Tuning a nanobody against an ArsC/Spx/MgsR family protein

The target, an ArsC/Spx/MgsR family protein from Saccharicrinis aurantiacus: MKVIFFEKPGCINNTKQKALLAEHNVEVEAKSLLTEQWTKESLRPFFGNLPINKWFNSTAPSIKNGNIKPSDFDEESAIEVMLKEPLLIRRPLMIIDGHRVCGFDHPKVQKLINNIDTSELLVCPQQNNKCD

The starting nanobody, numbered sequentially along the chain: QVQLVESGGGLVQAGGSLRLSCAASGRTFRIDAMGWFRQAPGKERESVAAITWKGGGTHYADSVKGRFTISRDNSKNTVYLQMNSLKPEDTAVYYCAAEVRSYGDPDSPYEYWGQGTQVTVSS

Backbone model:
Amino acid sequence: MKVIFFEKPGCINNTKQKALLAEHNVEVEAKSLLTEQWTKESLRPFFGNLPINKWFNSTAPSIKNGNIKPSDFDEESAIEVMLKEPLLIRRPLMIIDGHRVCGFDHPKVQKLINNIDTSELLVCPQQNNKCD
Amino acid sequence: QVQLVESGGGLVQAGGSLRLSCAASGRTFRIDAMGWFRQAPGKERESVAAITWKGGGTHYADSVKGRFTISRDNSKNTVYLQMNSLKPEDTAVYYCAAEVRSYGDPDSPYEYWGQGTQVTVSS
Repeated sequence: MKVIFFEKPGCINNTKQKALLAEHNVEVEAKSLLTEQWTKESLRPFFGNLPINKWFNSTAPSIKNGNIKPSDFDEESAIEVMLKEPLLIRRPLMIIDGHRVCGFDHPKVQKLINNIDTSELLVCPQQNNKCD
Repeated sequence: QVQLVESGGGLVQAGGSLRLSCAASGRTFRIDAMGWFRQAPGKERESVAAITWKGGGTHYADSVKGRFTISRDNSKNTVYLQMNSLKPEDTAVYYCAAEVRSYGDPDSPYEYWGQGTQVTVSS
């Protein structure tokens, strides 16, 4: 299976994510999020129905130092600022079977790495299985 | 917090080999992944190789596939890069990097970087 993966080149987190995908036999076509020629039309679909604050890379320098607050933006202004400063875009953006998604925690991404195992997250009272 | 210490760099002739190592030390932490990155003068830093700590999944830059091998020793919190068939184009400062988390804060990864080790491949 092959996916498109928009990353920050030189980022250990994105590089780890590609290694995780490879571990599960997912072929990755990596592209630089920073040099991609984004438009409002091409970028907006990745965010789907996520709340706007979840579109932002919270570790971006402009957010960390308080110059940009995600809560100050509506849909149009968030996209506009991201086109000017692509580091603000939450990573990775991915295309999986033609579906545009945002974040490695997205259900479609987590399904690729079989990360529906609840052994780390939930412990039920006295069964050797997880609560669900 | 966490310190990364690289070793194994140096001068080598084209076609030669080097083995880099990087040990992580510090207070209690969980390693998610470690990797090697490099930066040649006047160029952007690029990923070379990375390994996931739990599953051992690997990723390599296309320019090093088949020549470089990343490995880990979980008991020593150490990552290695075996570099074979070295080319002058591999000349760079090589940085070790790690993504770690504290046990009580799984949503807040931290990146740590080593000081770098010079690799020089002469023709």

Every structure and binding outcome here comes from computation, and nothing has been measured.

The first mutant, D32Y/T52Q, ranks below the starting design for predicted binding. The binder's D32, in CDR1, only grazes target K16, while T52, in CDR2, rests against the target's helical A19 and L20 and hydrogen-bonds to E23. The mutant has no reliable pose, so its contacts are unknown, but glutamine may be too long for threonine's niche.

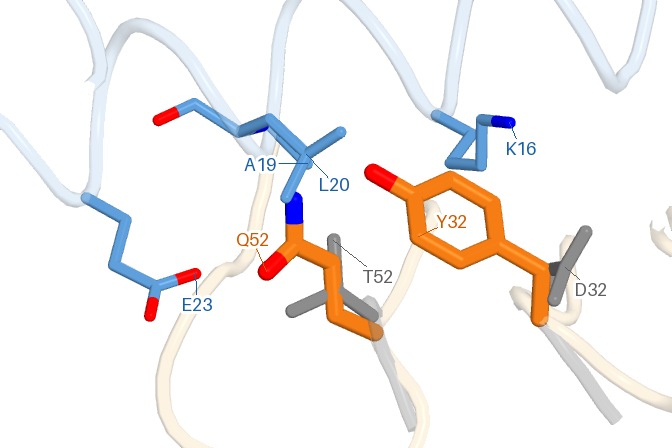
D32Y/T52Q overlaid near target K16, A19, L20 and E23, with old side chains gray, new ones orange and target residues blue. Only one of the repeated predictions is pictured each time, with dashes for its possible hydrogen bonds; the text goes by what most predictions agree on, which may be fewer bonds.

With A50N/G57K, the complex is predicted to be looser than the starting one. In CDR2, A50 lightly touches target T15 and A19, and the backbone of G57 hydrogen-bonds to target E23. Lysine might seem a natural partner for that glutamate, yet no convincing pose emerges. Glycine can adopt backbone shapes that other residues resist, which may matter here.

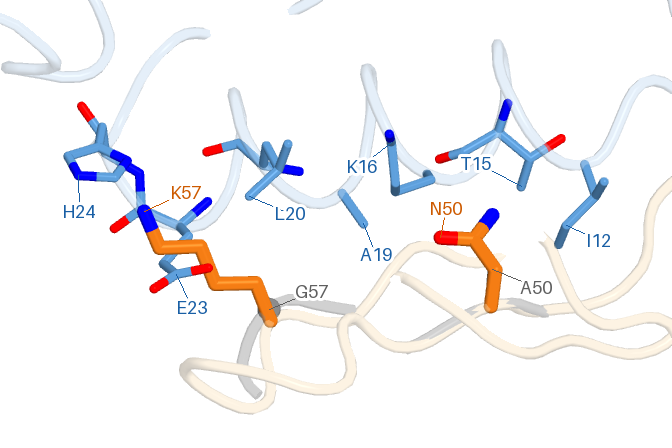
A50N/G57K overlaid near target T15, A19 and E23.

Applied to the starting design, T52Y/G57E is expected to disfavor binding. It replaces both residues that hydrogen-bond to target E23 and leaves the pose uncertain. Tyrosine could crowd the helix, and glutamate could be repelled by E23.

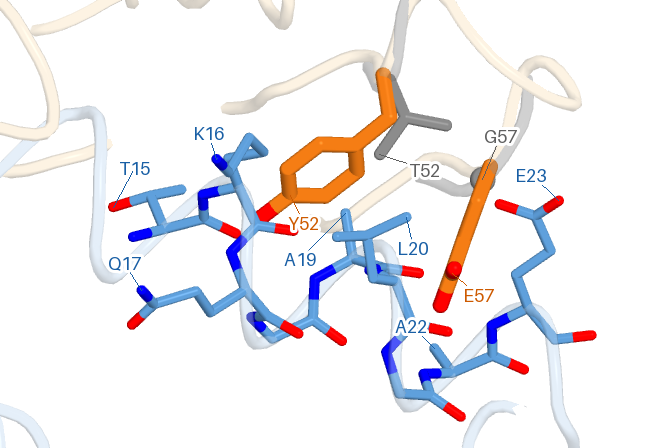
T52Y/G57E overlaid near target A19, L20 and E23.

In the models, A50I/G55R seems to bind more strongly than the starting design. Where alanine hardly reached the target, I50 packs against I12, T15 and K16. Also in CDR2, R55 lies against target E23, which glycine only brushed. Both larger side chains plausibly fill empty space, though their contributions can't be separated. This becomes the best design so far.

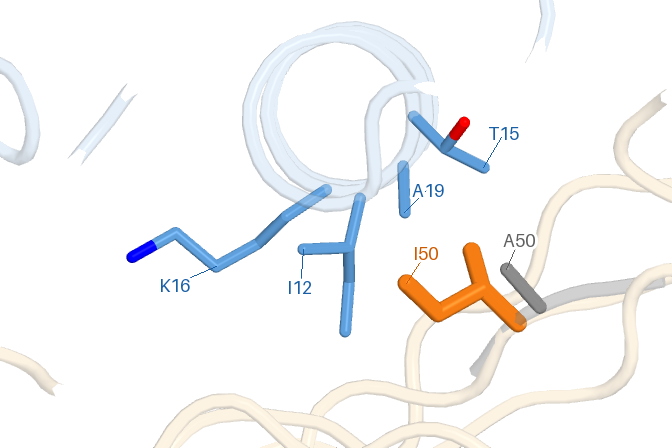
A50I beside target I12, T15, K16 and A19.

I50D/A97W is predicted to bind far worse than the best design so far, and its placement is unclear. Aspartate puts a charge where I50 made nonpolar contacts with target I12, T15 and K16. Tryptophan may be too bulky for the spot in CDR3 where A97 just touches target I12.

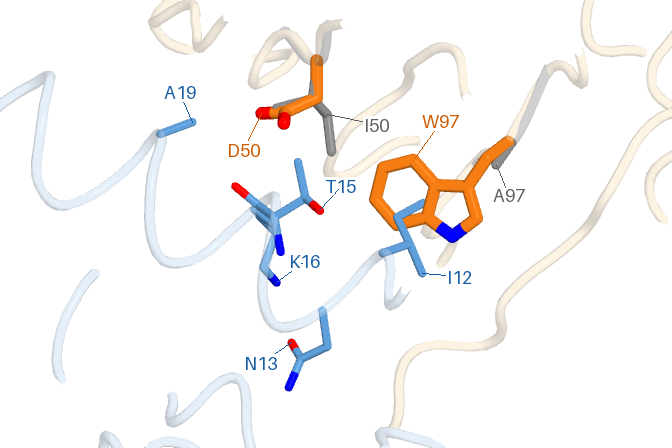
I50D/A97W overlaid near target I12, T15 and K16.

T58K/E99M/P109E is a far stronger predicted binder than the best design so far. In CDR3, E99 had formed a salt bridge with target K16. M99 keeps the packing against K16 and adds target I12 and N13, while E109 takes over the salt bridge from a position where proline had no steady contact. This division of labor may explain the gain, since methionine suits a greasy isoleucine and lysine's hydrocarbon stem, leaving the charged tip to glutamate.

In CDR2, K58 only skims target A19 and A22, as threonine did. The pose shifts, and the binder's framework F37 loses target C11. All three mutations are carried forward into the new best design so far.

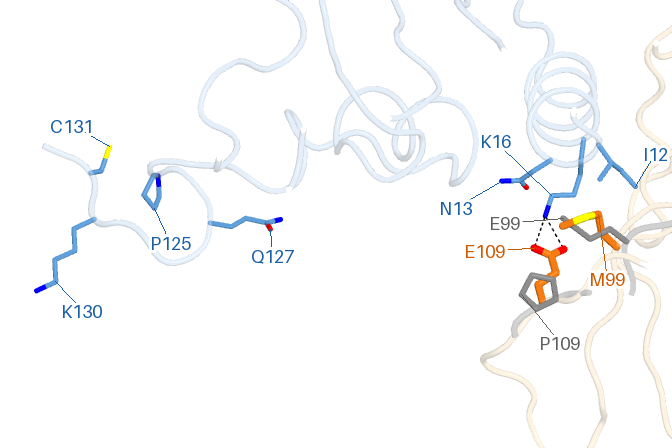
E99M/P109E beside target I12, N13 and K16.

Against that design, A33L/R55I ranks far lower for predicted binding. In CDR1, L33 adds target I12 to alanine's contact with K16, but I55 makes no steady contact where arginine lay against target E23 and H24. The binder shifts, so that D32 forms a salt bridge with target K16 and R45 hydrogen-bonds to the backbone of target G10. Meanwhile I50 loses K16, and T52 loses A19 and L20. The new contacts apparently don't make up for CDR2's weaker hold.

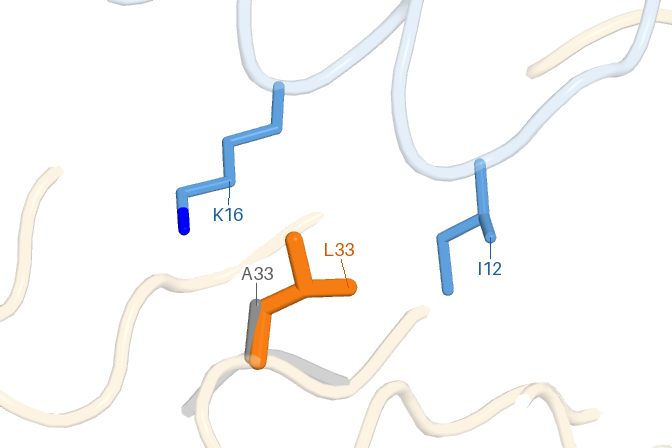
A33L beside target I12 and K16, with the old binder laid onto the new pose.

The modelled complex with I50A/G57S is likely much looser than with the best design so far, and has no dependable pose. Alanine is probably too short to keep I50's packing on target T15 and K16, and even a small serine may disturb the backbone bond from G57 to target E23.

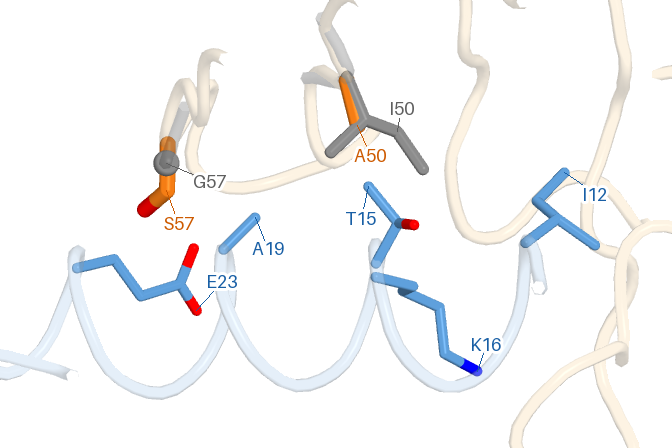
I50A/G57S overlaid near target T15, K16 and E23.

Added to the best design so far, T52S/E109K is predicted to disfavor binding heavily, leaving the pose unresolved. Serine keeps the hydroxyl of T52 but lacks a methyl group for packing against target A19 and L20. K109 replaces the salt-bridge partner of target K16 with a like charge, a plausible source of repulsion.

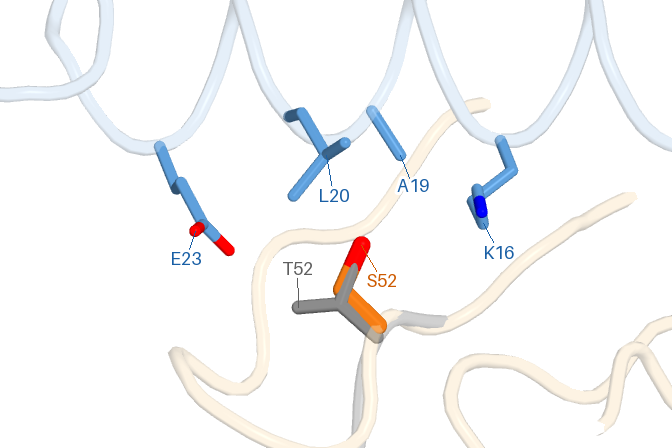
T52S overlaid near target A19, L20 and E23.

I50V/M99K/E109K seems, by prediction, to bind much less strongly than the best design so far. All three original residues contact target K16. Valine shortens one, and the other two become positive charges, which K16 would be expected to repel. Without a trustworthy pose, that remains an inference.

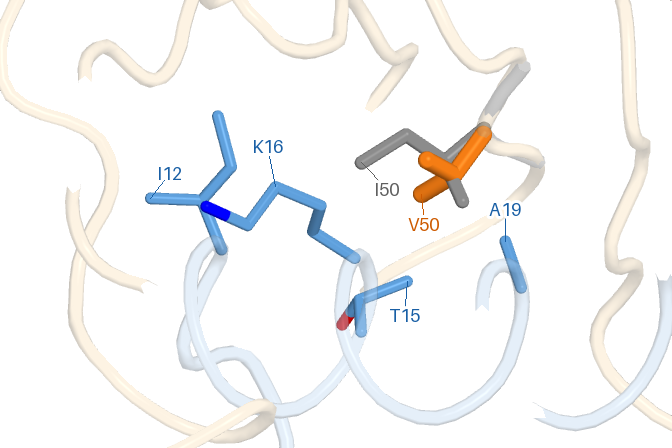
I50V overlaid near target I12, T15, K16 and A19.

R55K/A97P probably binds far worse than the best design so far, according to a model that cannot place it firmly. Lysine keeps the charge of R55 but lacks the flat guanidinium group that may help it lie against target E23 and H24. A97 hardly touches target I12, so proline could instead be distorting the base of CDR3.

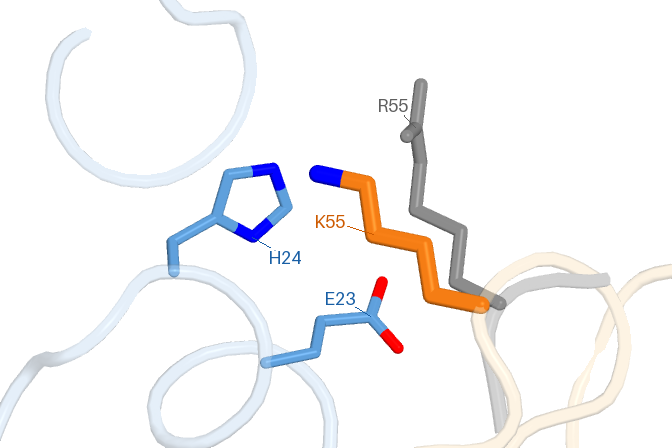
R55K overlaid near target E23 and H24.

G56H/M99Y/E111L is a much weaker predicted binder than the best design so far, with no clear pose. G56, in CDR2, barely meets target E23. M99 fits against target I12, N13 and K16, where a rigid ring may sit less easily. E111, in CDR3, packs on target I12, which leucine ought to suit, but any benefit is hidden by the other changes.

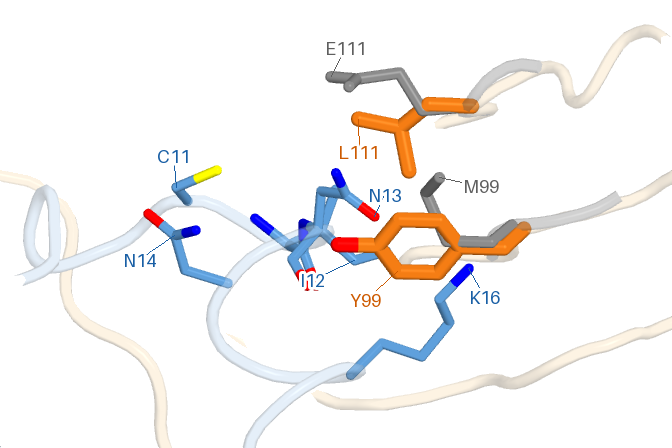
M99Y/E111L overlaid near target I12, N13 and K16.

Compared with the best design so far, R55A/M99I/E109Y ranks far lower for computed binding. A55 keeps target E23 but loses H24, I99 touches the same residues as methionine, and Y109 gives up the salt bridge without finding a steady contact. As the pose shifts, the binder's D32 pairs with target K16, but F37 and S47 lose target T15, and T52 loses A19. Again, a salt bridge from D32 appears to be poor compensation for lost packing.

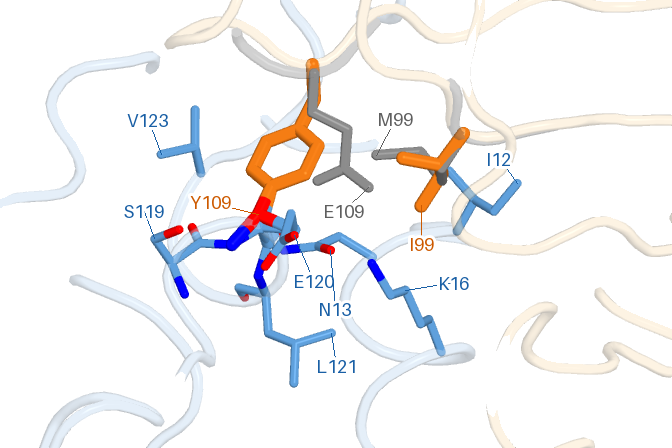
M99I/E109Y near target I12, N13 and K16, with the old binder laid onto the new pose.

With I50Y/R55P, the predicted complex is far looser than with the best design so far, and its geometry is uncertain. Tyrosine may overfill the space I50 occupies against target T15 and K16. Proline lacks arginine's reach toward target E23 and H24, and it constrains the loop.

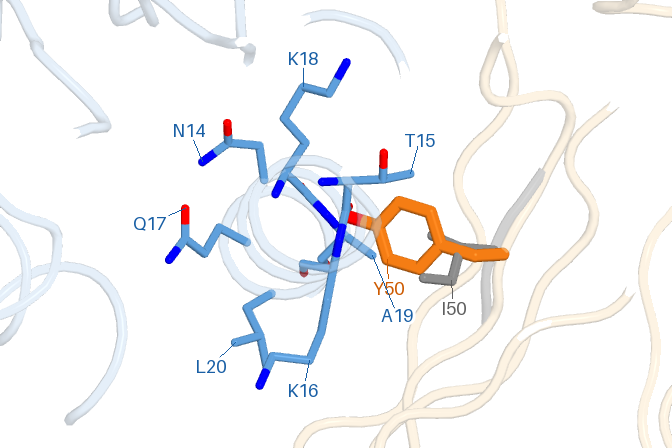
I50Y overlaid near target T15, K16 and A19.

Made on the best design so far, G57P/E111A is expected to disfavor binding sharply, and yields no credible pose. Proline has no backbone NH to donate, so it probably cannot reproduce G57's hydrogen bond to target E23. Alanine removes most of the side chain that E111 lays against target I12.

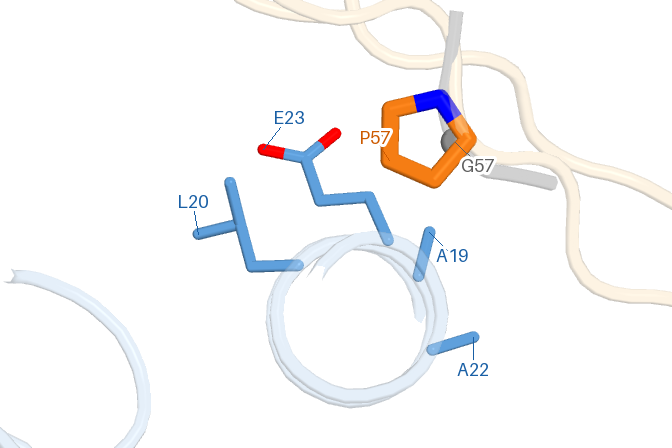
G57P overlaid near target A19, L20, A22 and E23.

The models suggest that I50T/E109D binds far less strongly than the best design so far, and they settle on no firm pose. Threonine is branched like I50 but offers target T15 and K16 a smaller, more polar surface. Aspartate keeps the charge of E109 but is one carbon shorter, and may fall short of K16.

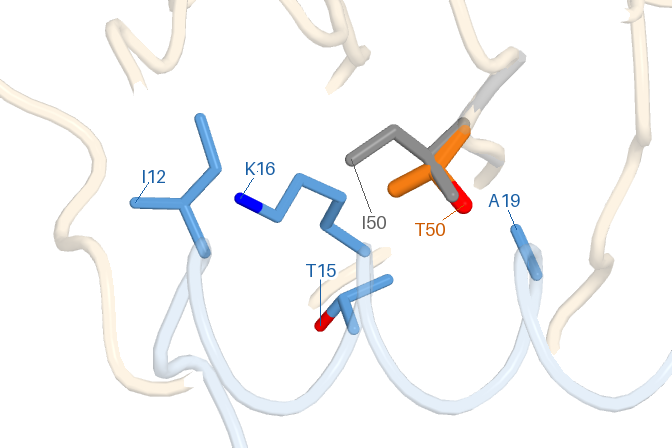
I50T overlaid near target I12, T15, K16 and A19.

The best design overall carries A50I/G55R/T58K/E99M/P109E. Its predicted binding is far better than the starting design's, and its modelled interface is moderately confident.

Its sequence: QVQLVESGGGLVQAGGSLRLSCAASGRTFRIDAMGWFRQAPGKERESVAIITWKRGGKHYADSVKGRFTISRDNSKNTVYLQMNSLKPEDTAVYYCAAMVRSYGDPDSEYEYWGQGTQVTVSS

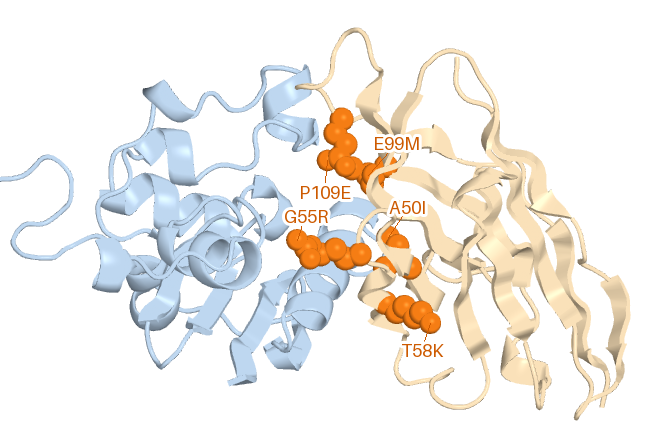
The final complex, with the target pale blue, the binder pale orange and side chains that differ from the start as orange spheres.

The predictions favor a binder that covers the target's helical stretch from I12 to H24. At the I12 end, the binder's F37, M99, E111 and W113 surround that isoleucine, while F37, S47 and I50 cover target T15. Target K16 appears to want packing from a small A33, a mid-sized hydrophobic I50 and a flexible M99, plus a long acidic side chain at 109. Farther along, the binder's H59 rests on target K18 and A19, T52 combines packing on A19 and L20 with a hydrogen bond to E23, G57 offers E23 its backbone, and a long R55 reaches E23 and H24.

The predictions argue against positive charges near target K16, against smaller, polar or aromatic residues at binder position 50, and against replacing T52, R55, G57 or E109. Because every mutant combines several mutations, these preferences are inferred from the combinations, and none is established for a position alone.